# Mutating a minibinder against a bacterial SRPBCC domain-containing protein

The starting design is an 83-residue helical minibinder that lies across loops of a bacterial SRPBCC domain-containing protein and reaches nearby strands and helices. All structures and binding outcomes here come from computation, not measurement.

Target sequence, possibly one domain of the protein: MPSLKNDRAIVAERVFKAPRELVFKVWTDPQHISKWWGPNGFTTTSQIMDVRPGGVWIFTMHGPDGVDYPNRIVYSEIVPPEKIVYTHDSGVDDAPGQFQVTLLFTDEGKNKTKLSIEMLFRSAAERDEVVEKYGAIEGLNQTLSRFEELLSTM

Starting binder: SRRPGESFREYRLRKLRENIRRQERELERAPEPERERIRERLRIARRLLEGNGGDPDSPDLKRLLGQVAANAGTASVIRALEQ

Binder helices 1 and 2 meet the target loop around Pro64 and Asp65, where binder Arg12 forms a salt bridge. Helix 3 runs past target Pro39, Phe42, Met61, Tyr69 and Tyr134. Each candidate carries mutations in the binder and is compared with the working design, the best one so far.

## 1. Arg41→Lys

Arg41, in helix 2, rests against target Gly41 and Thr43. The candidate ranks lower. Lysine only grazes Thr43, and binder Ala45 loses target Pro64. Since the charge is unchanged, arginine's reach and flat guanidinium group probably matter.

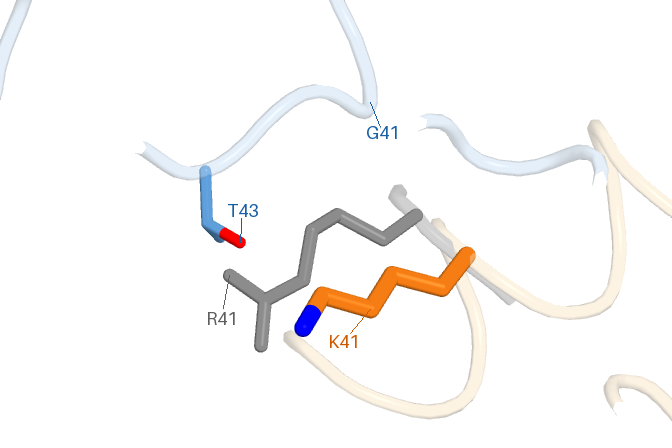
Arg41→Lys beside target Gly41 and Thr43, with the old side chain gray, the new one orange and target residues blue. Only one of the repeated predictions is pictured each time, with dashes for its possible hydrogen bonds; the text follows the consensus of the predictions, so the two can differ.

## 2. Asn19→Ala, Glu40→Val, Ala70→Leu, Ile78→Glu

Asn19 hydrogen-bonds to the backbone of target Pro64 and touches Gly66. Ala70, in helix 3, meets target Ala136 and Gly139, while Glu40 and Ile78 brush target Asn40 and Tyr134, respectively.

Predicted affinity rises, and this becomes the working design. Leu70 reaches a hydrophobic pocket of target Ile10, Phe99, Met119, Phe121, Val130, Ala136 and Leu140, with a backbone hydrogen bond to His88. Val40 settles against target Asn40, Ala19 gives up the hydrogen bond, and Glu78 lies near the like-charged target Glu129. Burying leucine is a plausible source of the gain, but this candidate cannot separate the four mutations.

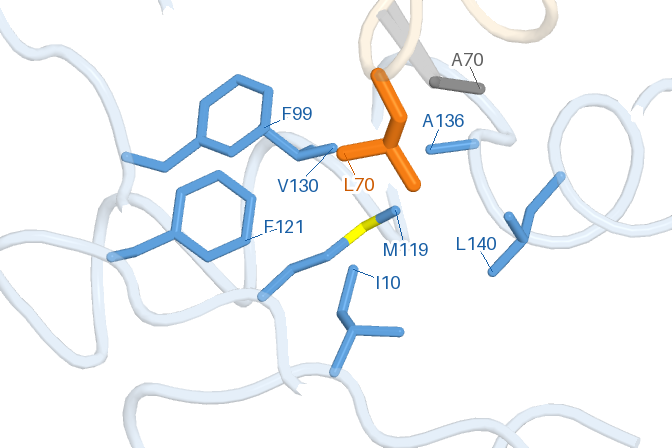
Ala70→Leu with target Ile10, Phe99, Met119, Phe121, Val130, Ala136 and Leu140.

## 3. Leu16→His, Ala69→Ser, Ala75→Thr, Glu78→Met

Leu16 lies against target Asp65, and their backbones share a hydrogen bond. Ala69 touches target Tyr134, Ala75 skims target Ser90, Asp93 and Gln98, and Glu78 is near target Glu129.

The result is far inferior by the score. His16 keeps the Asp65 contacts, Ser69 loses Tyr134, and Thr75 and Met78 make only marginal contact. Removing the like-charge pairing does not rescue the set, and no single mutation can be blamed.

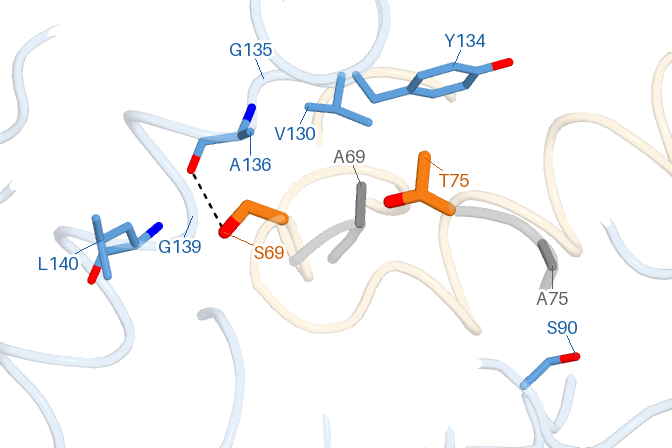
Ala69→Ser and Ala75→Thr near target Ser90, Val130, Tyr134, Ala136 and Leu140.

## 4. Arg79→Lys

In helix 4, Arg79 touches target Val92 and forms a salt bridge with Asp93. Predicted affinity falls sharply. Lys79 pairs with target Glu138 instead, and the binder moves, losing contacts with target Thr43, Asp65 and Gly66. Arginine may help hold the orientation in a way that charge alone cannot.

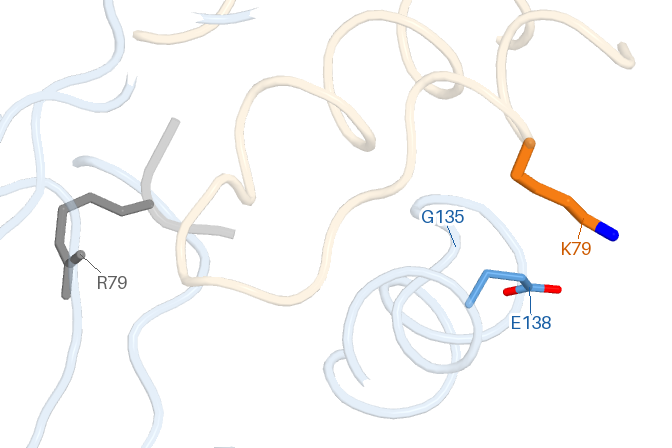
Arg79→Lys with target Gly135 and Glu138, the previous binder superposed on the new model.

## 5. Ile44→Val, Gln67→Gly, Leu70→Ala, Asn71→Phe

Ile44 contacts target Asn40 and Pro64. Gln67 meets target Pro39 and Gly139 and bonds to Tyr134 through the backbone. Leu70 fills the pocket, while Asn71 hydrogen-bonds to target Trp37, His88 and Thr143.

This candidate ranks far lower and has no reliably predicted placement. Three side chains shrink and a bulky ring enters a polar bonding site, so any of the four could contribute.

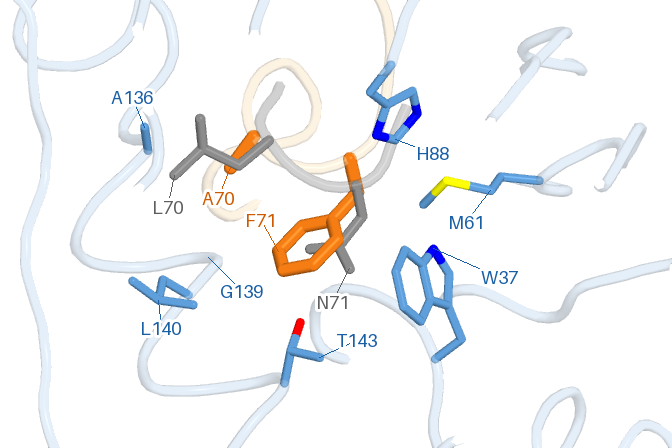
Asn71→Phe and Leu70→Ala among target Trp37, Met61, His88, Ala136, Leu140 and Thr143.

## 6. Leu70→Ser

Leu70 sits among the target's nonpolar side chains, including Phe99, Met119 and Phe121. With serine, predicted affinity falls steeply and the binding arrangement becomes uncertain. A small polar residue would probably leave this greasy pocket underfilled.

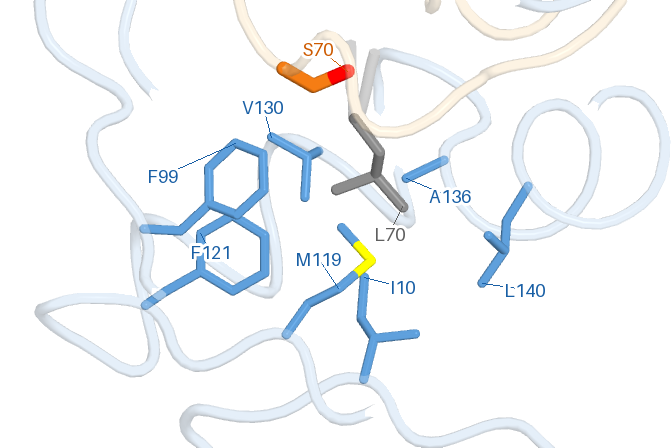
Leu70→Ser with target Ile10, Phe99, Met119, Phe121, Val130, Ala136 and Leu140.

## 7. Leu16→Glu, Ala19→Gly, Val68→Thr, Ala69→Gly

Leu16 contacts target Asp65, and Ala19 skims the same loop. Val68 nestles against target Pro39, Phe42 and Met61, and Ala69 against target Tyr134.

By the score the candidate is much inferior, and no dependable complex emerges. An acid beside Asp65, a hydroxyl on a hydrophobic patch and two helix-weakening glycines are all possible causes.

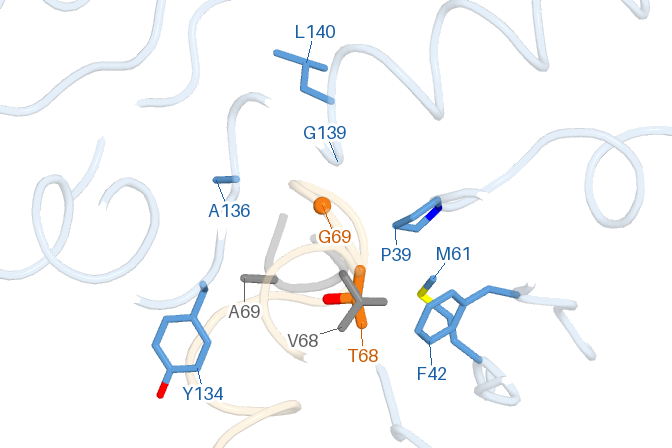
Val68→Thr and Ala69→Gly near target Pro39, Phe42, Met61 and Tyr134.

## 8. Gly66→Glu

Gly66, in helix 3, makes backbone hydrogen bonds with target Tyr134 and Ala136. Its replacement ranks far lower. The binder is repositioned, with Glu66 against target Tyr69. Binder Arg63 gains a salt bridge to target Glu129, but binder Leu64 loses target Phe42. The original close approach of backbones probably leaves little room for a side chain.

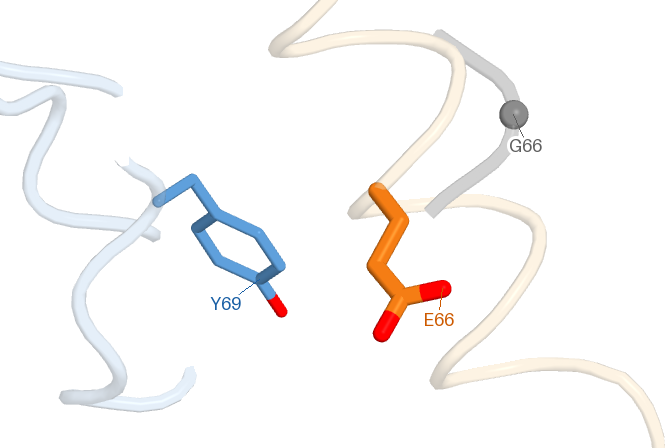
Gly66→Glu with target Tyr69, the previous binder superposed on the new model.

## 9. Ala75→Pro

Ala75, in helix 4, makes only glancing contact with target Ser90, Asp93 and Gln98. Predicted affinity falls markedly, and the binder cannot be placed with confidence. Those light contacts do not explain the loss; proline's rigid ring and missing amide hydrogen may disturb the backbone.

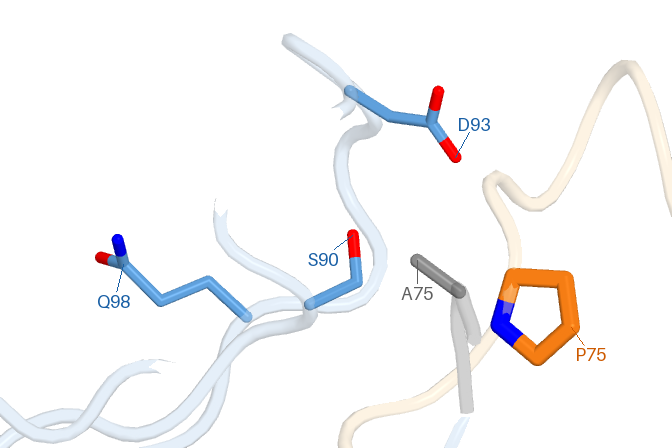
Ala75→Pro near target Ser90, Asp93 and Gln98.

## 10. Leu70→Ala

This mutation returns the pocket-filling Leu70 to its starting identity, with nothing else changed. The candidate ranks far lower and lacks a trustworthy docked position. Alanine is nonpolar yet fares poorly like serine, suggesting that the pocket needs bulk. The working design thus depends on Leu70, although the contacts do not explain why the starting design could dock with alanine.

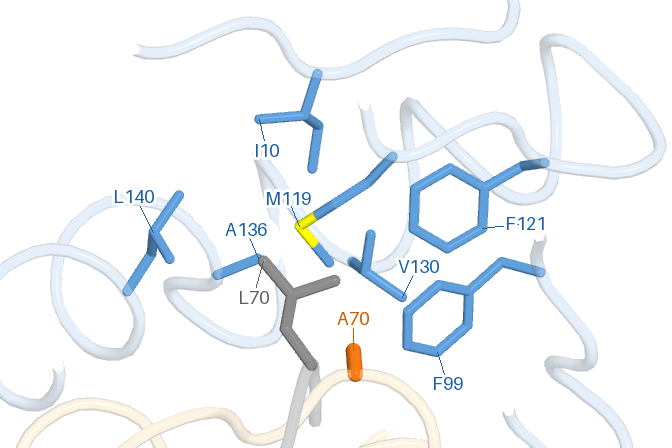
Leu70→Ala with target Ile10, Phe99, Met119, Phe121, Val130, Ala136 and Leu140.

## 11. Asn71→Ala

Binder Asn71 hydrogen-bonds to target Thr143, makes backbone-mediated bonds with Trp37 and His88, and touches Gly38, Pro39 and Met61. Alanine proves far inferior by the score, leaving the placement unresolved. Losing the amide likely removes both polar bonding and a close fit.

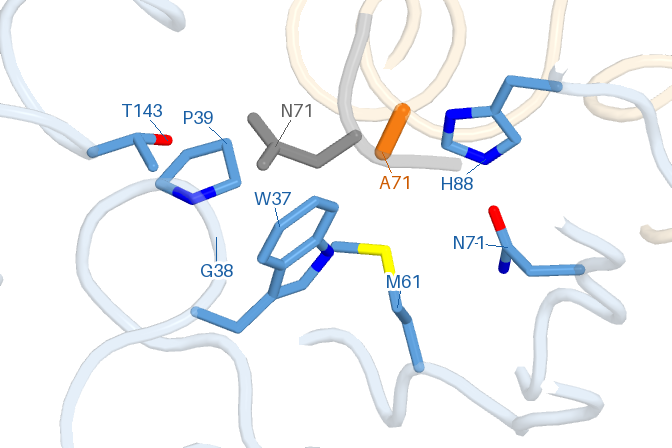
Asn71→Ala with target Trp37, Gly38, Pro39, Met61, His88 and Thr143.

## 12. Leu16→Ile

Leu16, in helix 1, has side-by-side contact and a backbone hydrogen bond with target Asp65. The candidate ranks higher and becomes the working design. Ile16 keeps both interactions, while binder Ala72 gains target Met61 and binder Ala69 loses target Tyr134. A subtle adjustment of fit is possible, but the contacts at position 16 do not account for the gain.

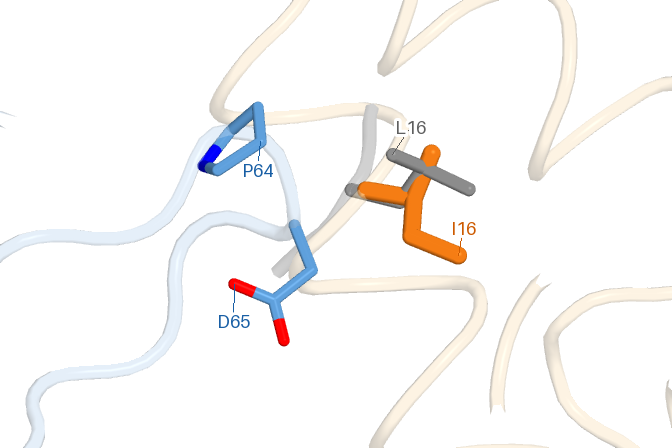
Leu16→Ile beside target Pro64 and Asp65.

## 13. Arg17→Glu, Ala19→Gly, Arg22→Glu, Val68→Ala

Arg17 has no persistent contact with the target, and Ala19 and Arg22 only brush the loop around target Gly66. Val68 touches target Pro39, Phe42 and Met61.

Predicted affinity falls. Ala68 keeps Pro39 and Phe42 but loses Met61, and binder Ser76 loses target Tyr69 and Pro70. None of the new helix 1 residues engages the target consistently. Reduced packing may contribute, but so may the glycine or the charge reversals.

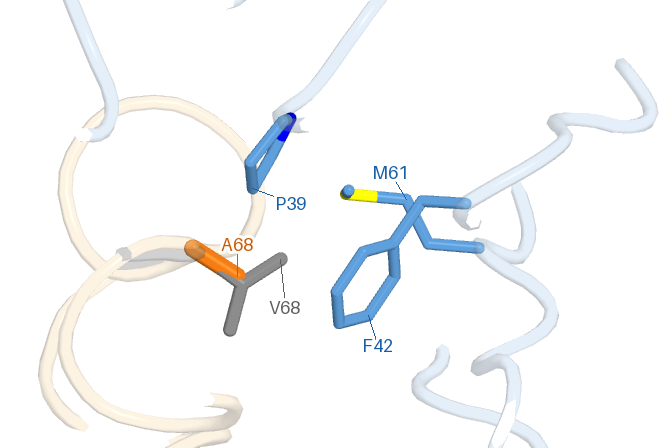
Val68→Ala with target Pro39, Phe42 and Met61.

## 14. Leu48→Asn

Leu48, in helix 2, leans on target Asp65. The mutant is much inferior by the score. Asn48 hydrogen-bonds to Asp65, but the binder changes position, losing the Arg12 salt bridge and the contacts of its Lys15 with target Gly66 and Val67. The new bond apparently cannot replace leucine's nonpolar support of this loop.

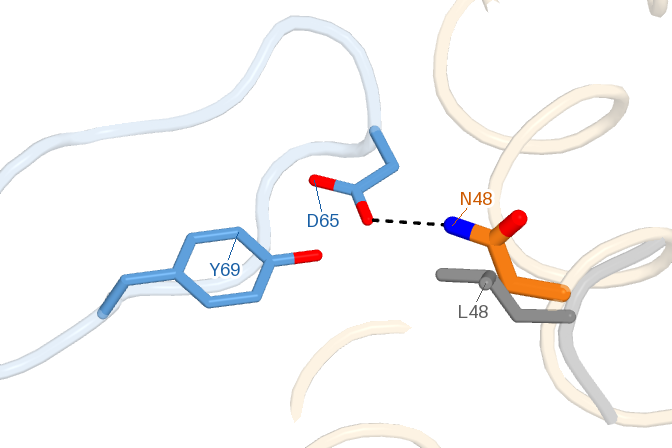
Leu48→Asn with target Asp65 and Tyr69, the previous binder superposed on the new model.

## 15. Ala80→Arg

Ala80, in helix 4, sits against target Tyr69. With arginine the candidate ranks far lower. Arg80 finds no lasting partner and the binder is displaced, pulling its Val68 from target Pro39 and Met61 and breaking the bond between its Leu70 and target His88. The long, charged side chain probably cannot fit where alanine does.

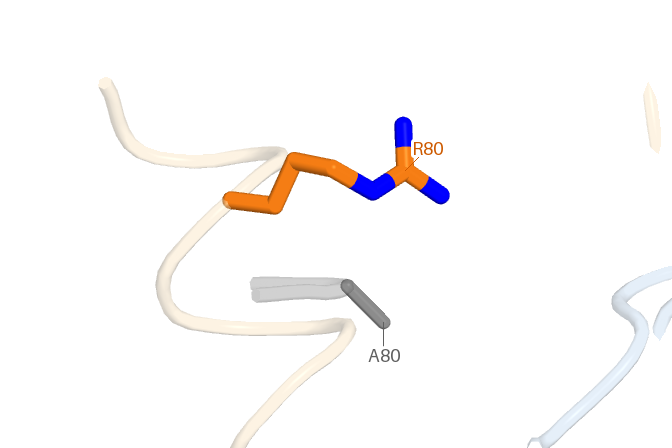
Ala80→Arg, the previous binder superposed on the new model, with no target residue near enough to draw.

## 16. Asn71→Val

Binder Asn71 now hydrogen-bonds to target Trp37 and Thr143 and touches Gly38 and Met61. Predicted affinity falls substantially. Val71 contacts target Pro39 and Met61 and has a backbone bond with His88, but the Trp37 and Thr143 bonds are gone. Together with the alanine result, this suggests that polar bonding matters here beyond filling space.

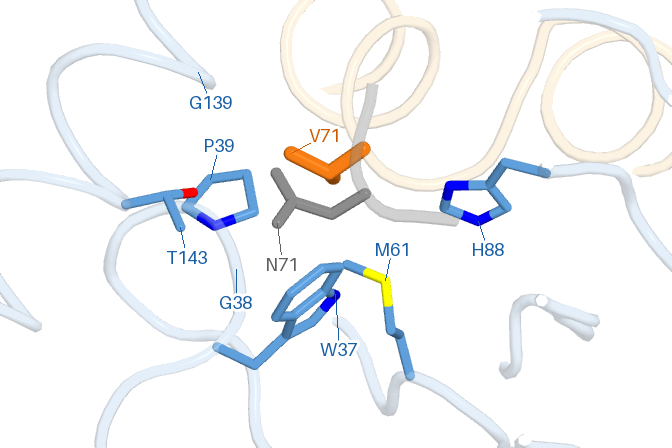
Asn71→Val with target Trp37, Gly38, Pro39, Met61, His88, Gly139 and Thr143.

## The final design and what the target favors

Candidate 12 is the best overall, carrying Leu16→Ile, Asn19→Ala, Glu40→Val, Ala70→Leu and Ile78→Glu. It ranks far higher than the start, and its interface is predicted with confidence.

Final binder: SRRPGESFREYRLRKIREAIRRQERELERAPEPERERIRVRLRIARRLLEGNGGDPDSPDLKRLLGQVALNAGTASVERALEQ

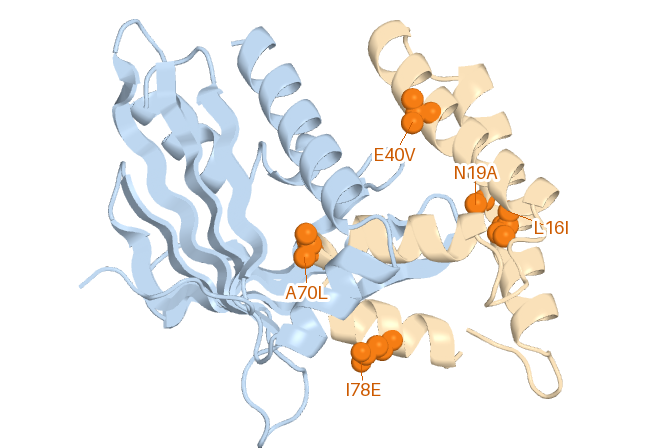
The final complex, with the target pale blue, the binder pale orange and side chains that differ from the start as orange spheres.

The predictions favor an interface centered on binder helix 3. Position 70 calls for a sizeable hydrophobic residue, here leucine, in the pocket around target Phe99 and Met119. Position 71 favors asparagine bonded to target Trp37 and Thr143, and position 66 favors glycine over glutamate. Val68 covers target Pro39, Phe42 and Met61, although it is never mutated alone.

Around the target's Asp65 loop, the preferred binder has Ile16, a nonpolar Leu48 and the untested Arg12 salt bridge. Arginine outperforms lysine at binder positions 41 and 79, and a small residue suits position 80 against target Tyr69.

The predictions argue against small residues at 70, nonpolar replacements at 71, proline at 75 and long charged side chains at 66 or 80. They also disfavor gaining a hydrogen bond or salt bridge at the cost of moving the binder off its existing contacts.